The target was bacteriohemerythrin from Gammaproteobacteria, a member of a family of non-heme iron proteins that bind oxygen. Its site was a largely helical surface with nonpolar patches bordered by charged residues.

Target sequence: MDSLSLSWSDDYKIGIAVIDEQHKRLFAYFDELATVIASGNPQGIEVIVNGLVSYAISHNTFEESLMAKARYPMLDAHHKVHESFKSRANKYLRQLEAGCDPLKLAEQVRIFIGLWLINHVKQEDRDYVPYVQKIDSGSLLSGLWKKLFR

Starting 70-residue minibinder: MTEAQRKAVERINLRIDMLTVGVQAFRDVMARYAGDEGSEPYRVALAQMRRKQAEMRRLRARLDRIYRAA

Predicted complex (target, then binder):
Amino acid sequence: MDSLSLSWSDDYKIGIAVIDEQHKRLFAYFDELATVIASGNPQGIEVIVNGLVSYAISHNTFEESLMAKARYPMLDAHHKVHESFKSRANKYLRQLEAGCDPLKLAEQVRIFIGLWLINHVKQEDRDYVPYVQKIDSGSLLSGLWKKLFR
Amino acid sequence: MTEAQRKAVERINLRIDMLTVGVQAFRDVMARYAGDEGSEPYRVALAQMRRKQAEMRRLRARLDRIYRAA
């Protein structure tokens, strides 16, 4: 498969409502980036890529807050994976800001984020779910998310 | 090698890079709990590491098939 295609579906839900909404928004960012790349018009690429990367990093930070509150024993391992994502994502942003070929870079970012989404949602996020479900804290989780996106 | 094959190799290598970071992270957890291999942190880290290594083996097999076909 040479083209990467992602569509949100209920199969991606892990069962934590605020996280499921954040994952769904990440898929929407991926779709927006794919649409702009397909147009062939480089305008708006930097804004969409910045928004996507910024949202993904904030999402990762929020997940780490949940893992910490839940005393998830693999928090440090997850943090290292998130830091590796952040480092690579920021390198793409710096290249884009430097005026490199925006359509080529946007396609590289699209593939990177798409593969990250599959790995992140399908394989990594489900393991912490039982720990978070023991927290009696539904509205608190939504409040924490809103503070991180301000 | 075709352009489609070049793109597939690039995507497979990126996936392997991501899995390698995860394997190293869970290996560090296993080292932290090496004296307590029955513990939940050790057992979960081992299972996670094994799952990622299995996926890496499948991806490397795909690379081999692409290179043999080129």

The binder's first helix ran from target Ile111 and Leu115, past Val81, to Met74. Its second helix lay near target Pro73, Glu124 and Asp127. All complexes were modeled, and all binding outcomes were predicted rather than measured. Each variant was made from the best design up to that point, termed the template.

## Variant 1: positions 41, 44 and 51

The second helix received Pro41 to Ser, Val44 to Ser and Arg51 to Glu. Pro41 had contacted target Pro73, Val44 had rested against Met74, and Arg51 had grazed Asp127. The variant ranked lower than the starting design. No reliable pose emerged, but lost nonpolar contact or a new negative charge near target Asp127 may have contributed.

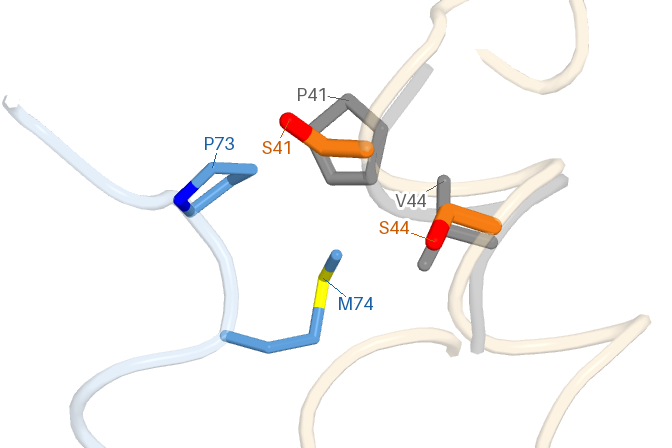
Pro41 to Ser and Val44 to Ser beside target Pro73 and Met74, with old side chains gray, new ones orange and target residues blue. Each close-up shows one of several predicted models, with close polar atoms joined by dashes; the text follows the consensus of the predictions, so the two can differ.

## Variant 2: positions 15, 22 and 28

Arg15 to Lys, Gly22 to Ile and Asp28 to Ser altered the first helix. Arg15 had lacked a steady partner, Gly22 had brushed target Val81, and Asp28 had formed a salt bridge with target Lys80. The calculation disfavored the combination. The binder's placement was uncertain, leaving loss of the bridge and crowding at position 22 as possible causes.

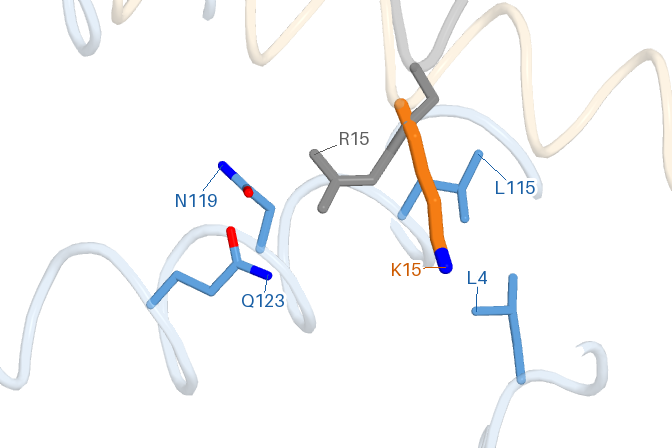
Arg15 to Lys near target Leu4, Leu115, Asn119 and Gln123.

## Variant 3: positions 18 and 29

Met18 to Gln was paired with Val29 to Ile. Met18 had lain against target Phe112, Leu115 and Trp116, and Val29 against Met74. These mutations were predicted to weaken binding. Although no dependable pose was obtained, a polar amide would plausibly suit that hydrophobic patch less well than methionine.

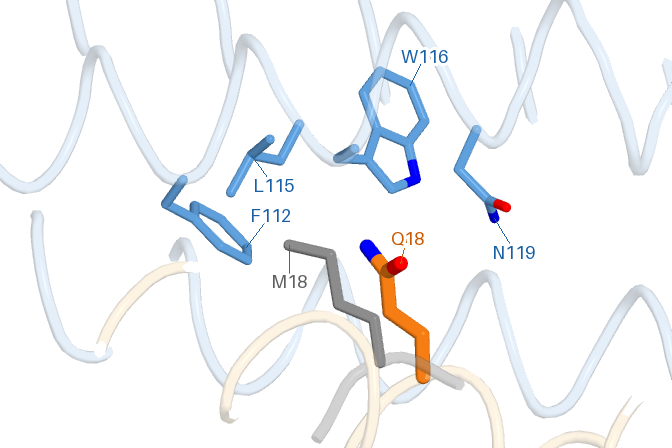
Met18 to Gln beside target Phe112, Leu115, Trp116 and Asn119.

## Variant 4: positions 18, 34 and 40

This variant combined Met18 to Phe, Ala34 to Glu and Glu40 to Lys. Met18 had occupied the target's Phe112 patch, Ala34 in the binder's loop had made no steady contact, and Glu40 had hydrogen-bonded to target Tyr131. It ranked higher and became the template.

Phe18 retained methionine's partners, Glu34 remained unengaged, and Lys40 only grazed Tyr131. Binder Lys52 lost its salt bridge to target Glu124. An aromatic ring fitting the patch better was the likeliest explanation, although that mutation was not isolated.

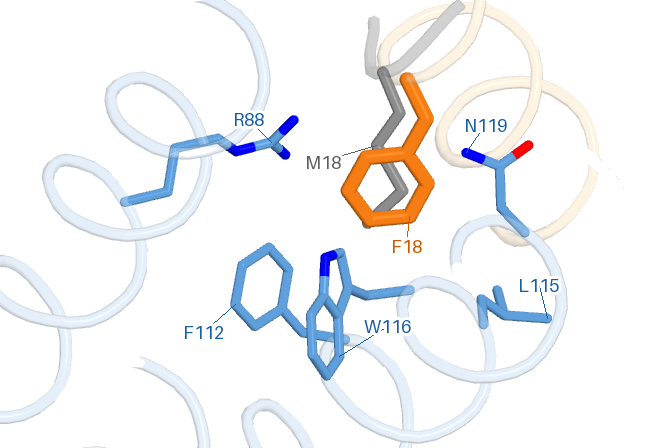
Met18 to Phe beside target Phe112, Leu115 and Trp116.

## Variant 5: position 21

Val21 to Phe enlarged a first-helix residue that had sat against target Val81 and Ser84. The mutation was predicted to be strongly deleterious. The complex could not be modeled with confidence; the ring was probably too bulky for this close approach between helices.

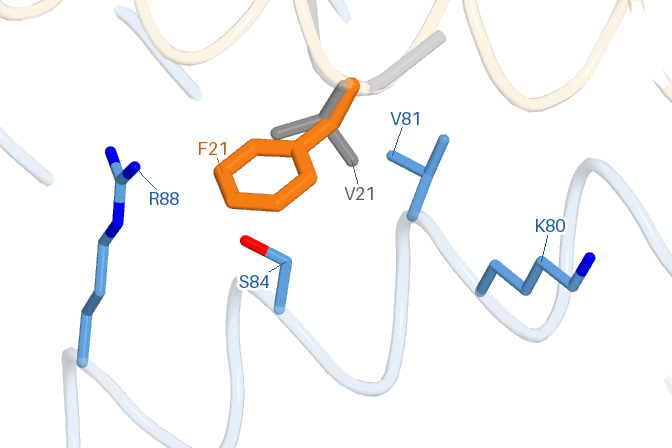
Val21 to Phe near target Lys80, Val81, Ser84 and Arg88.

## Variant 6: positions 21 and 24

Val21 to Thr changed the same contact with target Val81 and Ser84, while Gln24 to Trp replaced a residue without a steady partner. The pair ranked lower. No clear pose resulted. Threonine approximates valine in size, so its polarity or the bulk of Trp24 may have been responsible.

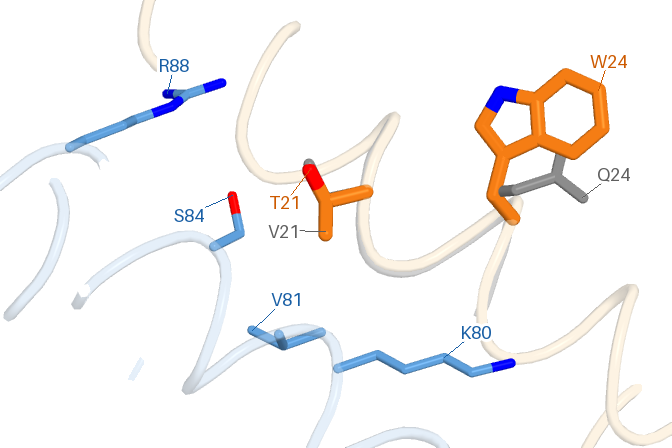
Val21 to Thr and Gln24 to Trp near target Lys80, Val81, Ser84 and Arg88.

## Variant 7: position 52

Lys52 to Glu reversed a second-helix charge that had only lightly touched target Gln123 and Glu124 in this template. It was strongly disfavored by the calculation. The pose was unresolved, but repulsion from target Glu124 and nearby Asp127 could explain why so marginal a contact mattered.

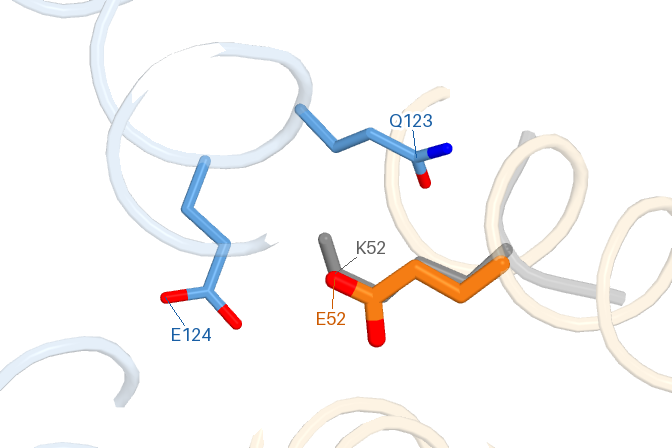
Lys52 to Glu beside target Gln123 and Glu124.

## Variant 8: positions 22 and 28

Gly22 to Val added a side chain where the binder had skimmed target Val81, and Asp28 to Trp replaced the salt-bridge partner of target Lys80. Binding was predicted to weaken greatly. New contacts could not be assigned. As in variant 2, possible crowding could not be separated from loss of the charge pair.

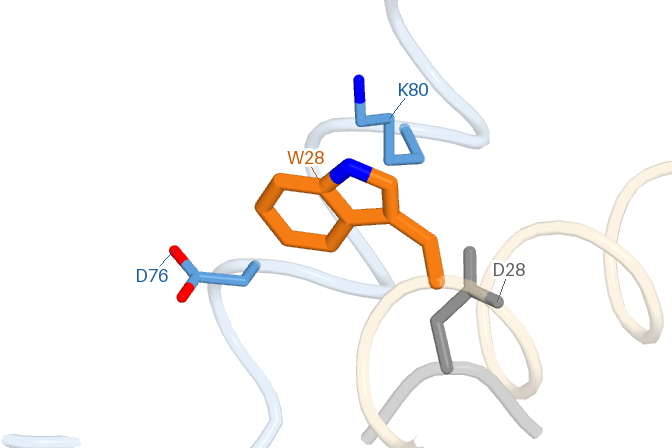
Asp28 to Trp beside target Asp76 and Lys80.

## Variant 9: position 17

Asp17 to Gly removed a first-helix side chain that had bridged to target Arg88 at the start but only grazed it in this template. The mutation was predicted to be deleterious. No trustworthy pose was available; glycine may have destabilized the helix or sacrificed a residual electrostatic attraction.

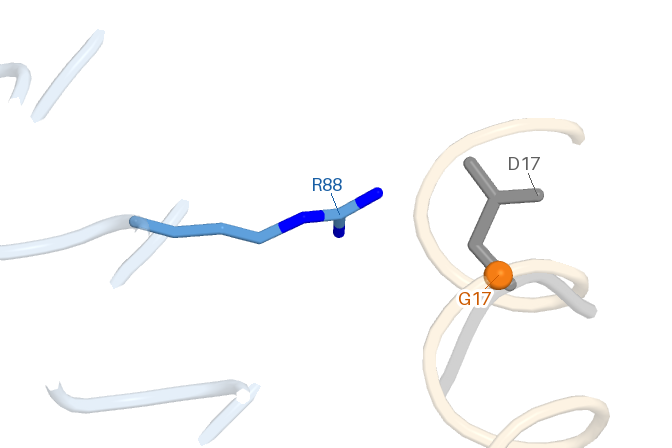
Asp17 to Gly beside target Arg88.

## Variant 10: positions 32 and 45

Arg32 to Asn and Ala45 to Val affected both helices. Arg32 had formed a salt bridge with target Asp76, and Ala45 had abutted target Met74. The variant ranked far lower. Its placement was uncertain, and the cause could have been the missing bridge, crowding at Met74, or both.

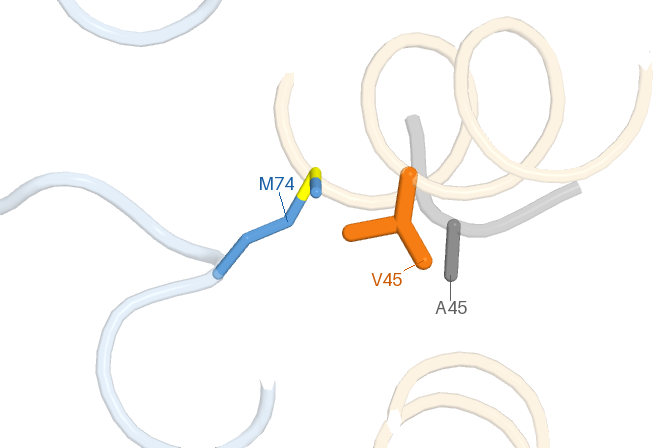
Ala45 to Val beside target Met74.

## Variant 11: position 44

Val44 to Ile lengthened a second-helix side chain that had contacted target Met74. This mutation was predicted to strengthen binding greatly and was carried forward.

Ile44 reached target Tyr72 and Asp127 as well as Met74. Elsewhere, binder Phe18 gained contact with target Asn119, and binder Gln48 touched and hydrogen-bonded to target Asp125. The extra carbon probably filled space that valine had left open, helping the binder settle.

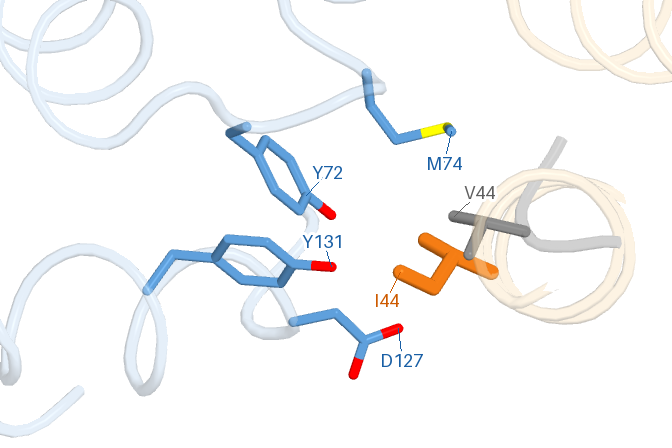
Val44 to Ile among target Tyr72, Met74, Asp127 and Tyr131.

## Variant 12: position 26

Phe26 to His replaced a first-helix ring that had rested on target Met74 and Ala77. The change was predicted to be neutral, and the template was retained.

His26 only brushed those residues. Binder Arg11 gained contact with target Leu4, Ile44 exchanged target Asp127 for Pro73, and Pro41 lost Pro73. The hydrogen bond from binder Gln48 moved from target Asp125 to Tyr72. These gains and losses may have balanced.

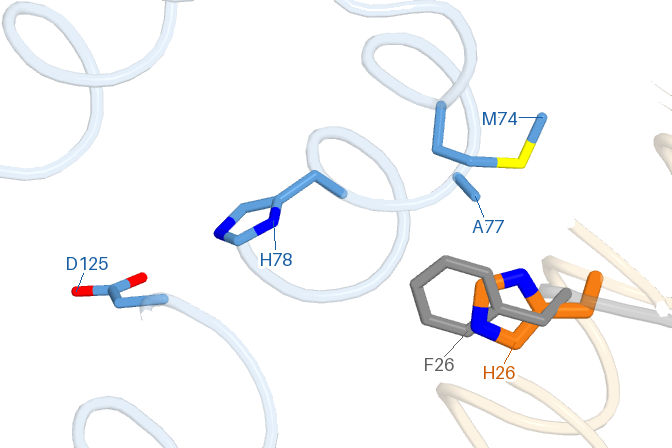
Phe26 to His near target Met74, Ala77, His78 and Asp125.

## Variant 13: positions 26 and 40

Phe26 to Leu accompanied Lys40 to Glu, a return to the starting residue. Phe26 had contacted target Met74 and Ala77, whereas Lys40 had scarcely reached target Tyr131. The calculation favored this variant, which became the template.

Leu26 kept phenylalanine's partners, and Glu40 had no steady contact. The surrounding contacts shifted as in variant 12, so those shifts alone did not explain the gain. Leucine may have allowed them while preserving nonpolar packing, although the charge reversal could also have contributed.

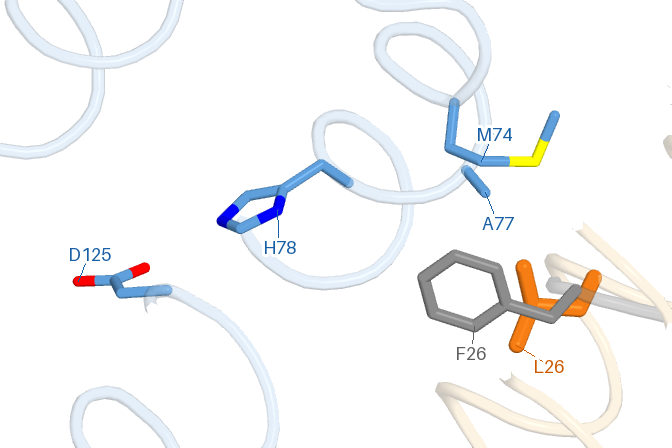
Phe26 to Leu near target Met74, Ala77, His78 and Asp125.

## Variant 14: positions 14, 25 and 32

The first helix received Leu14 to Ile, Ala25 to Thr and Arg32 to Phe. Leu14 had touched target Leu115, Ala25 had fitted against Ala77 and Lys80, and Arg32 had paired with Asp76. The set was predicted to be strongly deleterious.

The binder adopted a different pose, with Ile14 on target Val47 and Thr25 on target Ser58 and Phe62. Binder Phe32 lay among nonpolar target residues including Phe62, Leu66 and Trp145. Branching near the backbone and loss of the salt bridge may have undermined the original fit.

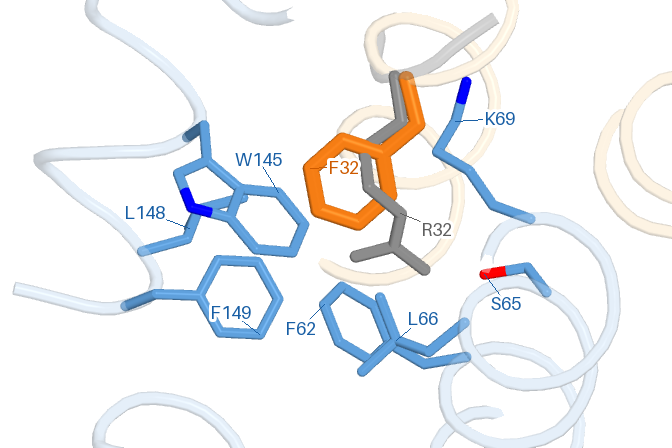
Arg32 to Phe near target Phe62, Leu66, Trp145 and Phe149, with the old binder laid onto the new pose.

## Variant 15: positions 11 and 14

Arg11 to Lys was combined with Leu14 to Glu. Arg11 had lain along target Leu4, Ile111 and Leu115, near the like-charged Arg110, and Leu14 had also contacted Leu115. The result ranked far below the template.

Lys11 kept Ile111 and Leu115 and hydrogen-bonded to target Ser3, while Glu14 formed a salt bridge with target Arg88. However, binder Arg15 lost target Leu115, and binder Leu19 and Arg51 lost their contacts with target Gln123. The new polar interactions apparently did not compensate for the lost packing.

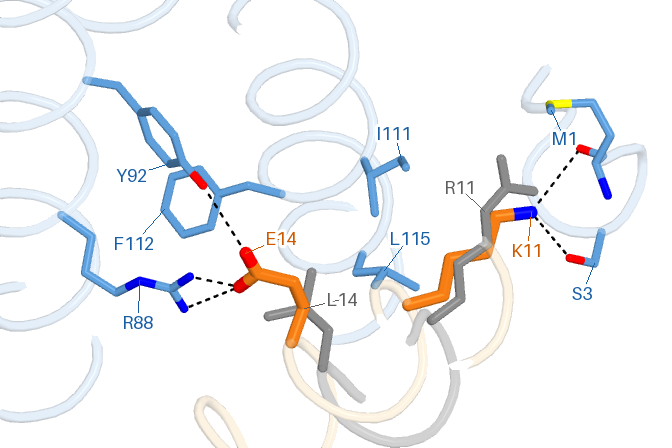
Arg11 to Lys and Leu14 to Glu near target Ser3, Arg88, Ile111 and Leu115.

## Variant 16: position 18

Phe18 to Gln replaced the ring lying against target Phe112, Leu115, Trp116 and Asn119. Weaker binding was predicted. Gln18 made only glancing contact with these residues, binder Arg15 moved from target Leu115 to Asn119, and binder Leu19 and Arg51 again lost target Gln123. This isolated mutation supported a preference for a large hydrophobic side chain here.

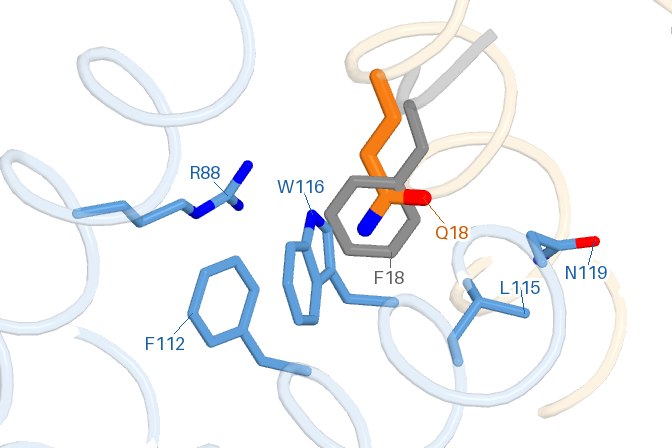
Phe18 to Gln beside target Phe112, Leu115, Trp116 and Asn119.

## Variant 17: positions 18, 21 and 60

Phe18 to Gln was joined by Val21 to Ile and Arg60 to Phe. Phe18 had covered the target's Phe112 patch, Val21 had met target Val81 and Ser84, and Arg60 had lacked a steady partner. The calculation strongly disfavored the combination.

Gln18 hydrogen-bonded to target Asn119, Ile21 kept valine's partners, and Phe60 remained unengaged. Binder Arg15 and Asp17 gained polar interactions with target Gln123 and Arg88, respectively, while Leu19 lost target Gln123 and Leu26 lost Met74. Lost hydrophobic contact probably outweighed the gains, and the larger Ile21 may have added strain.

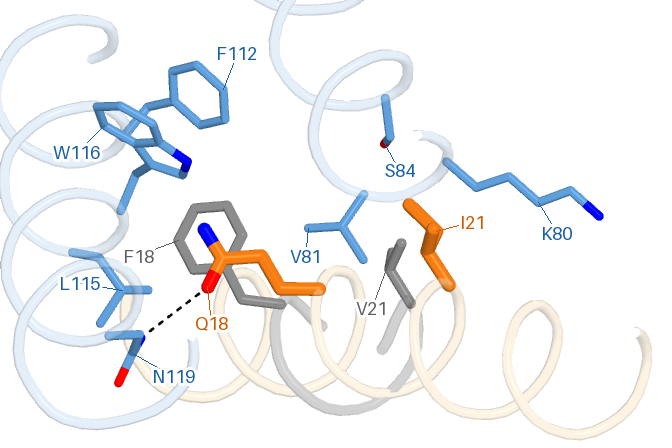
Phe18 to Gln and Val21 to Ile near target Val81, Ser84, Phe112, Trp116 and Asn119.

## Final design and target preferences

Variant 13 was the best design overall and ranked far higher than the start, with a confidently predicted interface. It carried Met18 to Phe, Phe26 to Leu, Ala34 to Glu and Val44 to Ile.

Final sequence: MTEAQRKAVERINLRIDFLTVGVQALRDVMARYEGDEGSEPYRIALAQMRRKQAEMRRLRARLDRIYRAA

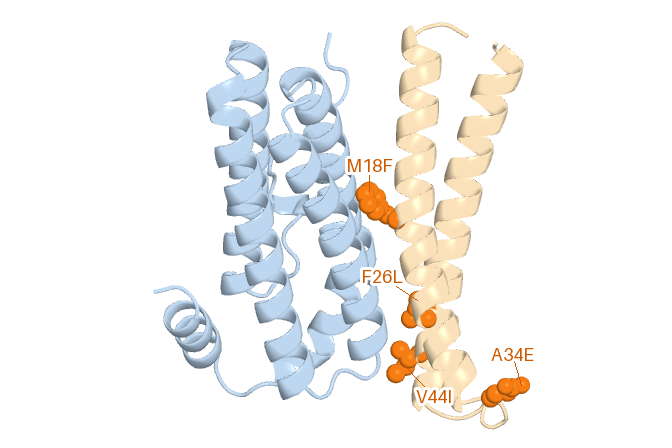
The final complex, with the target pale blue, the binder pale orange and side chains differing from the start as orange spheres.

The predictions favored a binder anchored on two hydrophobic regions. Target Phe112, Leu115 and Trp116 suited a large nonpolar residue such as Phe at binder position 18, supported by Leu14 and the aliphatic portion of Arg11. Around target Met74, Ile was preferred to Val at binder position 44, alongside Leu26, Val29 and Ala45. Between these regions, the favored designs retained the compact binder residues Val21, Gly22 and Ala25.

They also kept complementary charges at the edges: binder Asp28 with target Lys80, Arg32 with target Asp76, and Arg51 and Lys52 facing the target's acidic Glu124 and Asp127 region. The predictions argued against bulk at position 21, glycine at 17, an acid at 52 and a polar residue at 18. With less certainty, because the mutations came in combinations, they also disfavored polar residues at 14 and 44, larger side chains at 22, 25 and 45, and removal of the edge salt bridges.